The target was transcription elongation factor Spt5 from a Candidatus Bathyarchaeota archaeon.

Target sequence: MEKDKKVEPKFFLVRTSVGQEMTSALLIKNRCETEKLPVHSIIVLPDLKGYIYIEADSPFPVEEAIRDIKYVKRRVQGSLSVDEFRKYFEEKPVAAEIRVGDTVEIVSGLLKKNRAKVIEVNPERNEVTVELDGAIAPFPITLKMDSVRVVEKSSGKL

Starting minibinder sequence: QRREVLIIFIRGSSFERLRRVVEAVRRANGSRGRIRVYFEDGTAIVEVPREFASAFLRAYLSL

The predicted pose of the binder on its target:
Amino acid sequence: MEKDKKVEPKFFLVRTSVGQEMTSALLIKNRCETEKLPVHSIIVLPDLKGYIYIEADSPFPVEEAIRDIKYVKRRVQGSLSVDEFRKYFEEKPVAAEIRVGDTVEIVSGLLKKNRAKVIEVNPERNEVTVELDGAIAPFPITLKMDSVRVVEKSSGKL
Amino acid sequence: QRREVLIIFIRGSSFERLRRVVEAVRRANGSRGRIRVYFEDGTAIVEVPREFASAFLRAYLSL
């Protein structure tokens, strides 16, 4: 059965009892080994409570793998491709981590839509100090962090 | 904020899938050594910090 196309794996979300994600994953693993179900992986994310991901080519082996497992509620309808699944791990925390040298855009207040360069960060006060682009002389302005968003990292890591 | 990702691979202990797991760990770890893999009777268990999860999954699934 030689084909030019291959089945891409998909990721299925499965609801579990909160706090039983790892237990559920291990029970499912044991069933898959015993019944030789074609499940490729089971992924437990510590910060995703009450859910696990199961990687398979189709929903059928996932349904068999979770049937009558004590802590497993149901498979959530739908699936994610590899690319879609990656997006959950490619968080863009640029708004959550502002560094000296970054270029930001002001998103609220009277200076909205202006760009500025970060010259100081005070995370404990939830503040950043910036200099507006195009200013004739340094003019530092202190803003709340939620009043800006990063549009260019100084290191080029985005 | 940094969270670990725990990945359990089923049927990943065949020579081919085992090799892919090891290679994905090597590509995603670089010189840091933060991703750990444990092999258990037909299964690879991989502990992946959150910031490495995308790199690991891209390597693992790229073929």

All structures were predicted, and binding outcomes were inferred from them rather than measured.

The first variant combined Q1M, I8V, I10L and E47R. Binder I8, on the first strand, lay against target K29 and shared a backbone hydrogen bond with I42, while loop residue I10 touched target K29 and C32 and bonded to the H40 backbone. Following these substitutions, the binder was predicted to bind more strongly, and it became the current lead. V8 kept the same contacts, and L10 reached target V39 but lost the H40 bond. Leucine may have fitted this nonpolar patch better, although no substitution was isolated. Positions 1 and 47 made no stable contact.

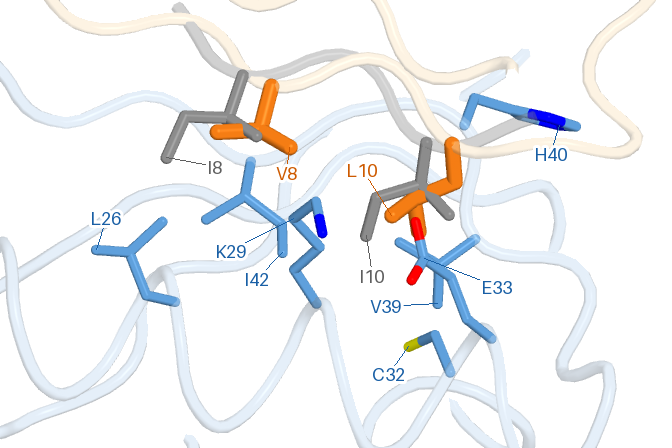
I8V and I10L near target K29, C32, V39 and I42, with old side chains gray, new ones orange and target residues blue. The close-ups each come from a single predicted structure, whose polar contacts are dashed; the text goes by what most predictions agree on, which may be fewer bonds.

V8I, L10E, T43I and R50V came next. Binder V8, L10 and T43 all touched target K29, with T43 also hydrogen bonding to E33, and binder R50 formed a salt bridge with target D47. Next to the current lead, this variant was predicted to bind far worse and was discarded. It could not be placed reliably on the target. Putting a charge in the nonpolar patch while removing polar partners for E33 and D47 plausibly contributed.

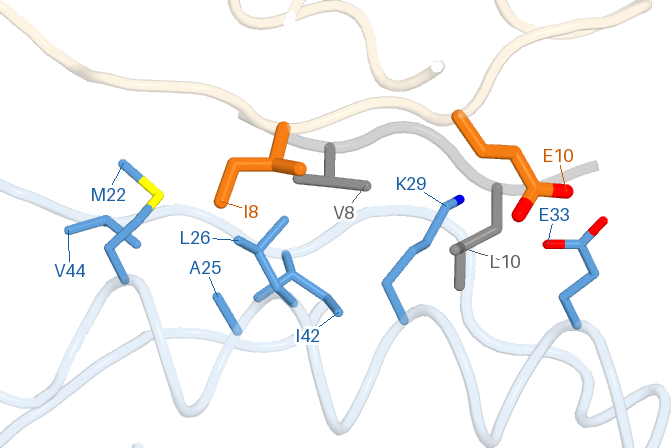
V8I and L10E with target L26, K29, E33 and I42.

L10I and R50Q altered the leucine beside target K29, C32 and V39 and the arginine paired with target D47. The variant's predicted affinity decreased, so the lead stood. I10 regained the backbone bond to target H40 and touched I42 but left K29, while Q50 held target D47 through a hydrogen bond. Either the branching of isoleucine near the backbone or the lost charge pairing could have been responsible.

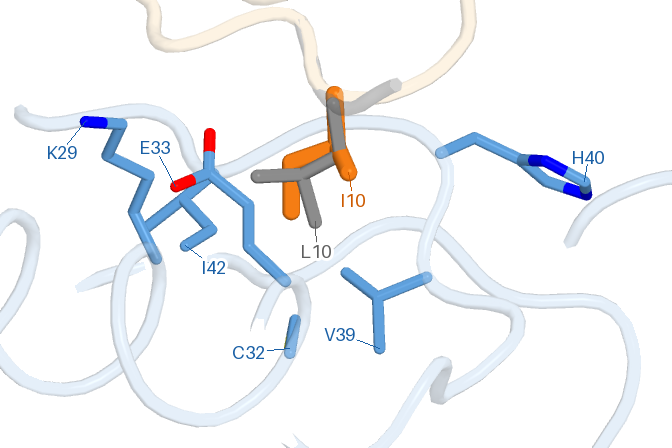
L10I among target K29, C32, V39, H40 and I42.

Another variant carried R3K, L6I, L10E and S54Q. Binder L6 rested against target M22 and bonded to the V44 backbone, L10 occupied the nonpolar patch, and R3 and S54 grazed target P46 and F89, respectively. Of the two designs, the current lead was by far the better predicted binder and was retained. The variant had no dependable modelled placement. L10E again came under suspicion, since glutamate there would sit near acidic target E33.

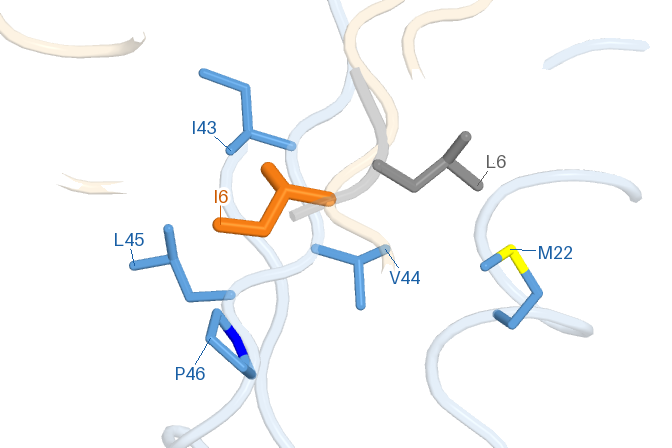
L6I near target M22 and V44, with the variant laid onto the earlier design's pose.

R2P, V8I, L57N and Y60R were introduced together. On the binder's second helix, L57 touched target F89 and Y60 hydrogen bonded to target E55. V8 adjoined target K29 and I42, and R2 had no stable partner. Following these substitutions, modelled binding was far weaker, and none was kept. No trustworthy arrangement emerged, perhaps partly because polar asparagine suited the F89 ring poorly.

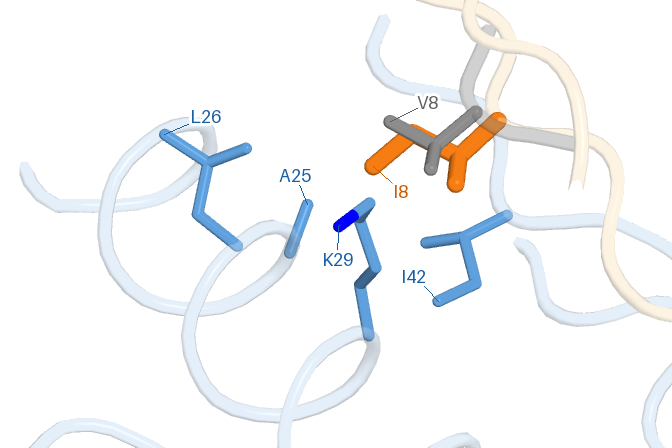
V8I beside target A25, L26, K29 and I42.

E4A, L6E, I7M and S62E mainly altered the first strand, where L6 met target M22 and I7 met target I43. Binder E4 and S62 made only glancing contacts. Compared with the current lead, the variant was predicted to bind worse and was dropped. E6 kept the backbone bond to target V44 but lost M22, suggesting that this position needed a hydrophobic side chain. M7 still touched I43, but the binder shifted, gaining contacts with target F89 and, through binder I45, M22, while losing its bonds to target E55.

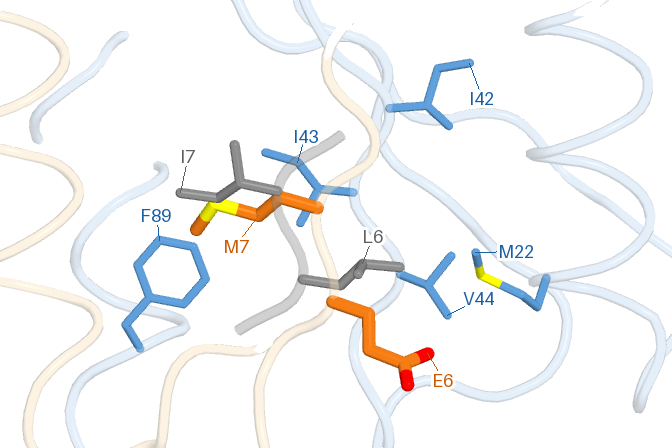
L6E and I7M near target M22, I43 and V44, with the old binder laid onto the new pose.

F9H, R50L, S54D and L57N replaced residues facing target S41 (F9), P46 and D47 (R50), and F89 (L57 and, marginally, S54). The variant's computed affinity decreased sharply, leaving the lead unchanged. Its position on the target was unresolved. Removing the charged partner of D47 and the hydrophobic partner of F89 offered a likely explanation, though the effects could not be separated.

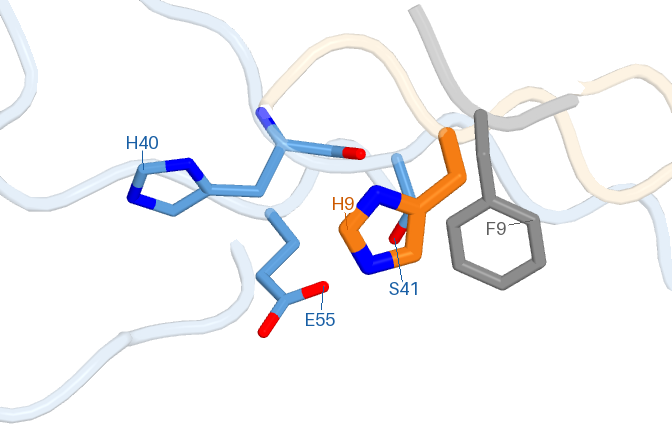
F9H with target H40, S41 and E55.

The next set was I7F, L10P, E40D and T43S. Binder I7 had touched target I43, L10 the patch around target C32, and T43 target K29 and E33, while E40 lacked a stable contact. Between the current lead and this variant, the variant was by far the better predicted binder and became the lead. F7 stayed against I43, P10 met target K29, C32 and E33, and S43 only skimmed the surface. The binder shifted so that its R11 engaged target E33, including through a backbone hydrogen bond, and its V8 nestled against target I42, although L61 lost target F85 and R86. Proline may have held the loop in a favorable shape, but it was not tested alone.

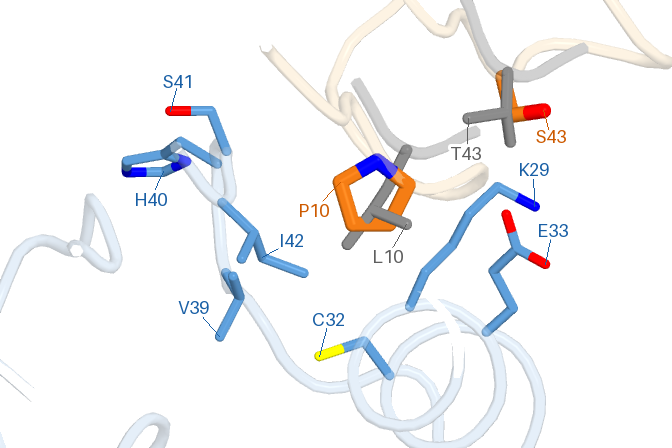
L10P and T43S near target K29, C32 and E33.

L6M, P10V, D41N and S54N followed. Binder L6 touched target M22 and V44, P10 sat against the helix bearing target C32, S54 hydrogen bonded to target E90, and D41 had no regular partner. Following these substitutions, the binder was expected to bind more weakly and was set aside. M6 preserved its contacts, N41 reached target E33 and N54 moved to target F89. V10 restored the backbone bond to target H40, while R11's bonding to E33 rearranged and Y60 lost its hydrogen bond to target E55. This was consistent with proline organizing the loop.

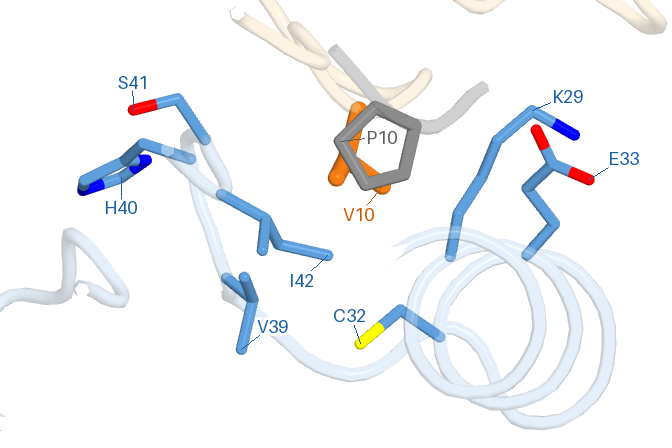
P10V among target C32, E33, V39, H40 and I42.

P10D and L61W changed that proline and a leucine lying against target F11 and V82. Next to the current lead, the variant was predicted to bind far worse and was not adopted. It found no reliable placement, like the earlier variants with an acid at position 10. Repulsion from target E33 was plausible, as was crowding by tryptophan.

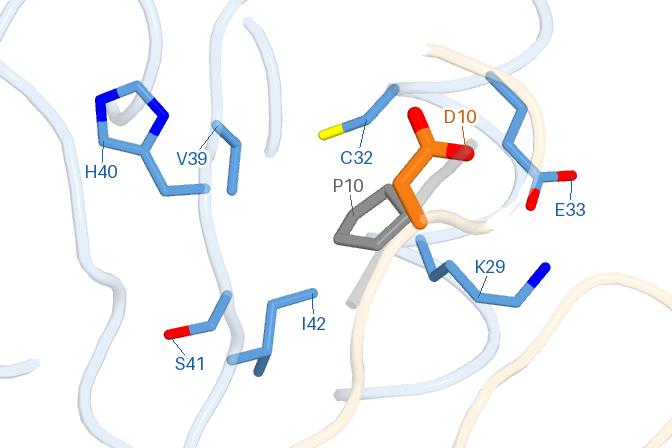
P10D beside target K29, C32 and E33.

R2M, E4F, S54V and L57I were then combined. Binder S54 bonded to target E90, L57 touched target F85, R86 and F89, E4 brushed target V44 and P46, and R2 made no lasting contact. The variant's predicted affinity decreased, and the lead was kept. V54 touched F89 and E90 without the hydrogen bond, I57 lost R86, and F4 stayed peripheral. Valine and isoleucine also favor helices less than leucine does, which may have unsettled this segment.

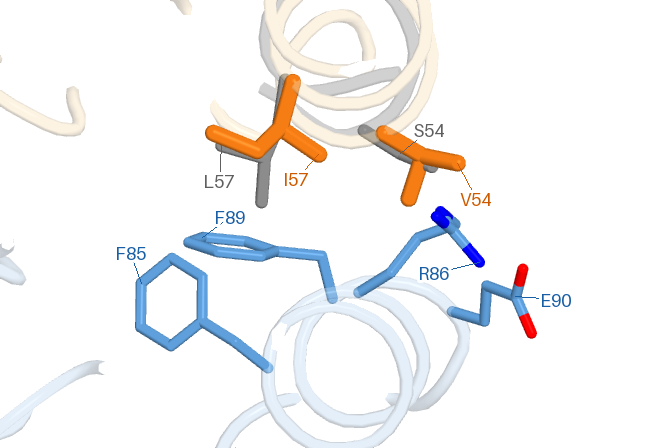
L57I and S54V with target F85, R86, F89 and E90.

R2V and R11Y removed an arginine with no stable contact and another that held target E33 through a salt bridge and a backbone hydrogen bond. Neither the current lead nor the variant was clearly the better predicted binder, so the lead remained. Y11 disengaged, and V2 grazed target P46. New contacts, including a salt bridge from binder D40 to target K29, may have offset the loss.

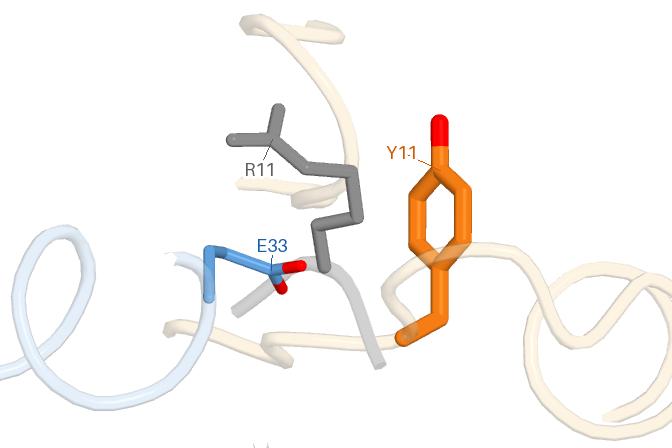
R11Y beside target E33.

The next variant contained L6M, F9W, R17E and S54A. Binder R17, on the first helix, hydrogen bonded to target H40 and formed a salt bridge with E55, while L6, F9 and S54 met target M22, S41 and E90, respectively. Following these substitutions, predicted binding was much weaker, and the variant was discarded. M6 and W9 retained their contacts, but E17 made none and A54 lost E90. Charge reversal near acidic target E55 seemed the likeliest cause.

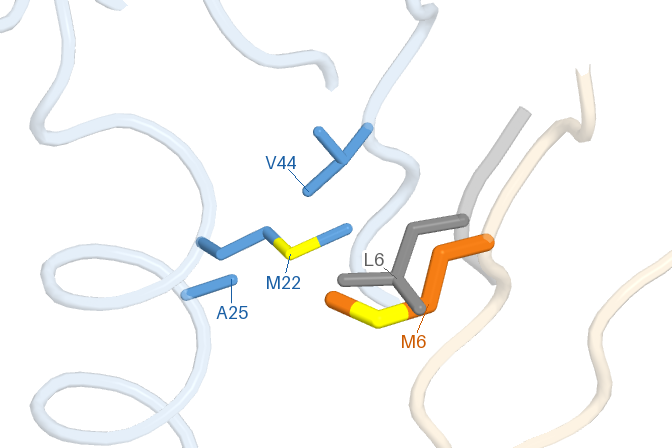
L6M near target M22, A25 and V44.

L6F and L63M replaced the leucine against target M22 and V44 and the unengaged terminal leucine. Relative to the current lead, the variant was predicted to bind about equally well and was not carried forward. F6 kept M22 and the V44 backbone bond, though it no longer rested against V44, and M63 stayed free. Position 6 thus appeared to tolerate a larger hydrophobic group without benefiting.

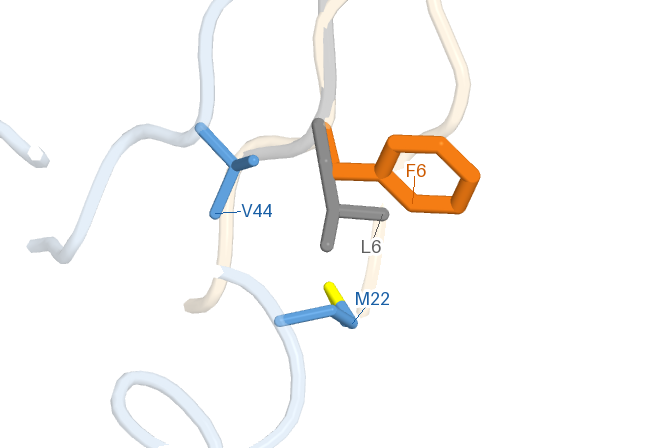
L6F with target M22 and V44, the old binder laid onto the new pose.

E4F, F9L, S43E and Y60N altered two peripheral residues, E4 and S43, along with F9 against target S41 and Y60, which bonded to target E55. The variant's modelled affinity decreased greatly, so the lead stood. L9 still touched S41, but E43 and N60 had no stable contacts, and binder R17 and R58 lost their bonds to target H40 and E90. Asparagine was probably too short to replace tyrosine, and binder E43 may have been repelled by target E33.

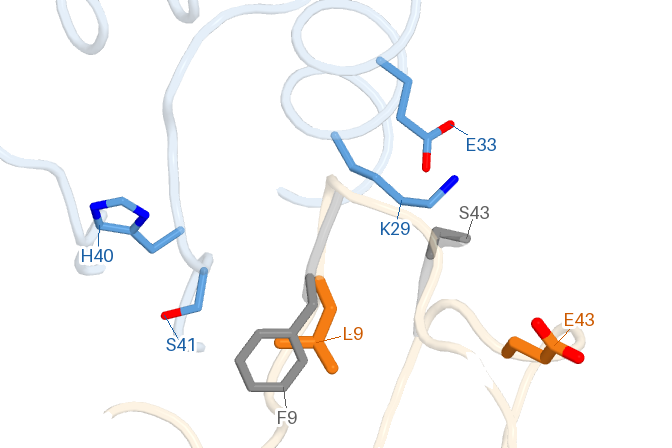
F9L and S43E near target K29, E33, H40 and S41.

R34D and S54D changed a loop arginine without a stable contact and the serine bonded to target E90. Of the two designs, the better predicted binder was the variant, which became the current lead. D54 formed a salt bridge with target R86, binder R58 and L63 also met R86, and V5 reached target F89, although R58 lost its bridge to target E90. The new charge pair probably helped, but R34D could have contributed. The earlier setback involving S54D may therefore have reflected its companion substitutions or the different lead.

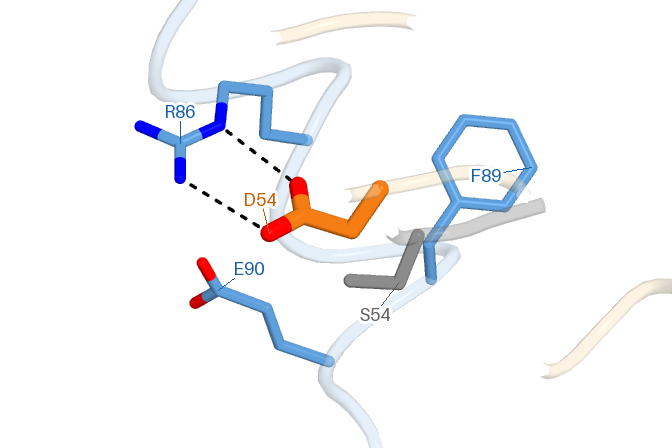
S54D beside target R86, F89 and E90.

S43A, A53V, Y60K and L63F were applied to this lead. Binder S43 skimmed target K29 and E33, while A53, Y60 and L63 met target F89, E55 and R86, respectively. Following these substitutions, the binder was predicted to bind far more weakly and was dropped. A43 touched K29, V53 kept F89 and K60 formed a salt bridge with E55, but F63 disengaged and binder R17 lost target H40. A charge pair apparently could not make up for the tyrosine ring and the other lost contacts, though these did not fully explain so large a decline.

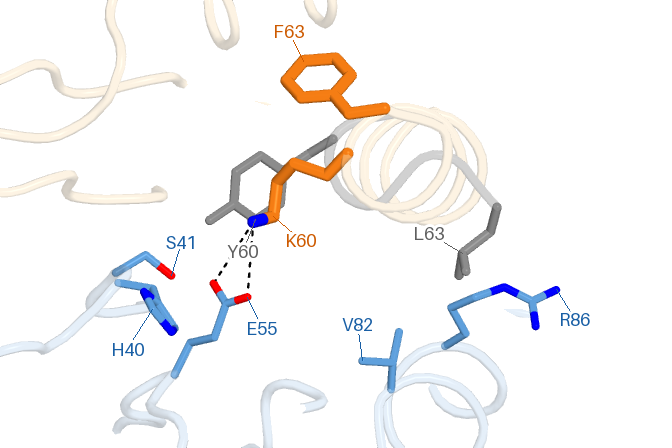
Y60K and L63F with target H40, E55, V82 and R86.

The best design overall was the R34D and S54D variant, which also carried Q1M, I7F, I8V, I10P, E40D, T43S and E47R relative to the start. It was predicted to bind far better than the starting design, with a confidently modelled interface.

Final sequence: MRREVLFVFPRGSSFERLRRVVEAVRRANGSRGDIRVYFDDGSAIVRVPREFADAFLRAYLSL

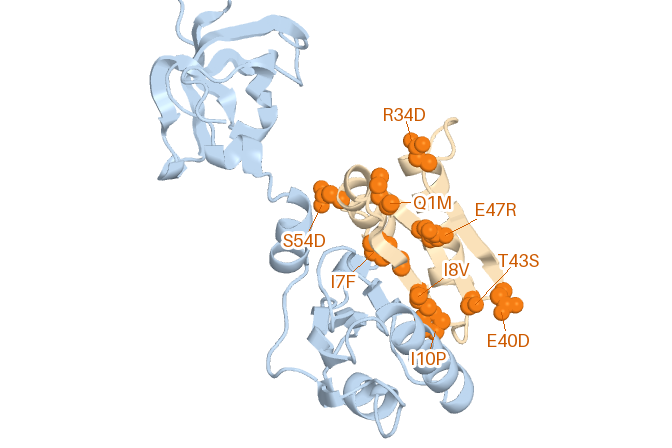
The final complex, with the target pale blue, the binder pale orange and side chains that differ from the start as orange spheres.

The predictions favored a binder strand that paired with the target backbone at I42 and V44 and presented hydrophobic side chains: leucine or phenylalanine at position 6 for target M22, then F7, V8 and F9 for target I43, I42 and S41. In the following loop, the best designs placed proline at position 10 against target K29, C32 and E33, whereas binder R11 was replaceable. On the second helix, the predictions favored L57 against target F85 and F89, L61 against target V82, and Y60 at target E55. Around these lay polar partners: binder R17 for target H40, R50 for target D47 and D54 for target R86. Predicted binding suffered in variants with acids at binder positions 6, 10, 17 or 43, or with replacements for R50, L57 or Y60. Because substitutions always came in groups, each of these preferences remained an inference.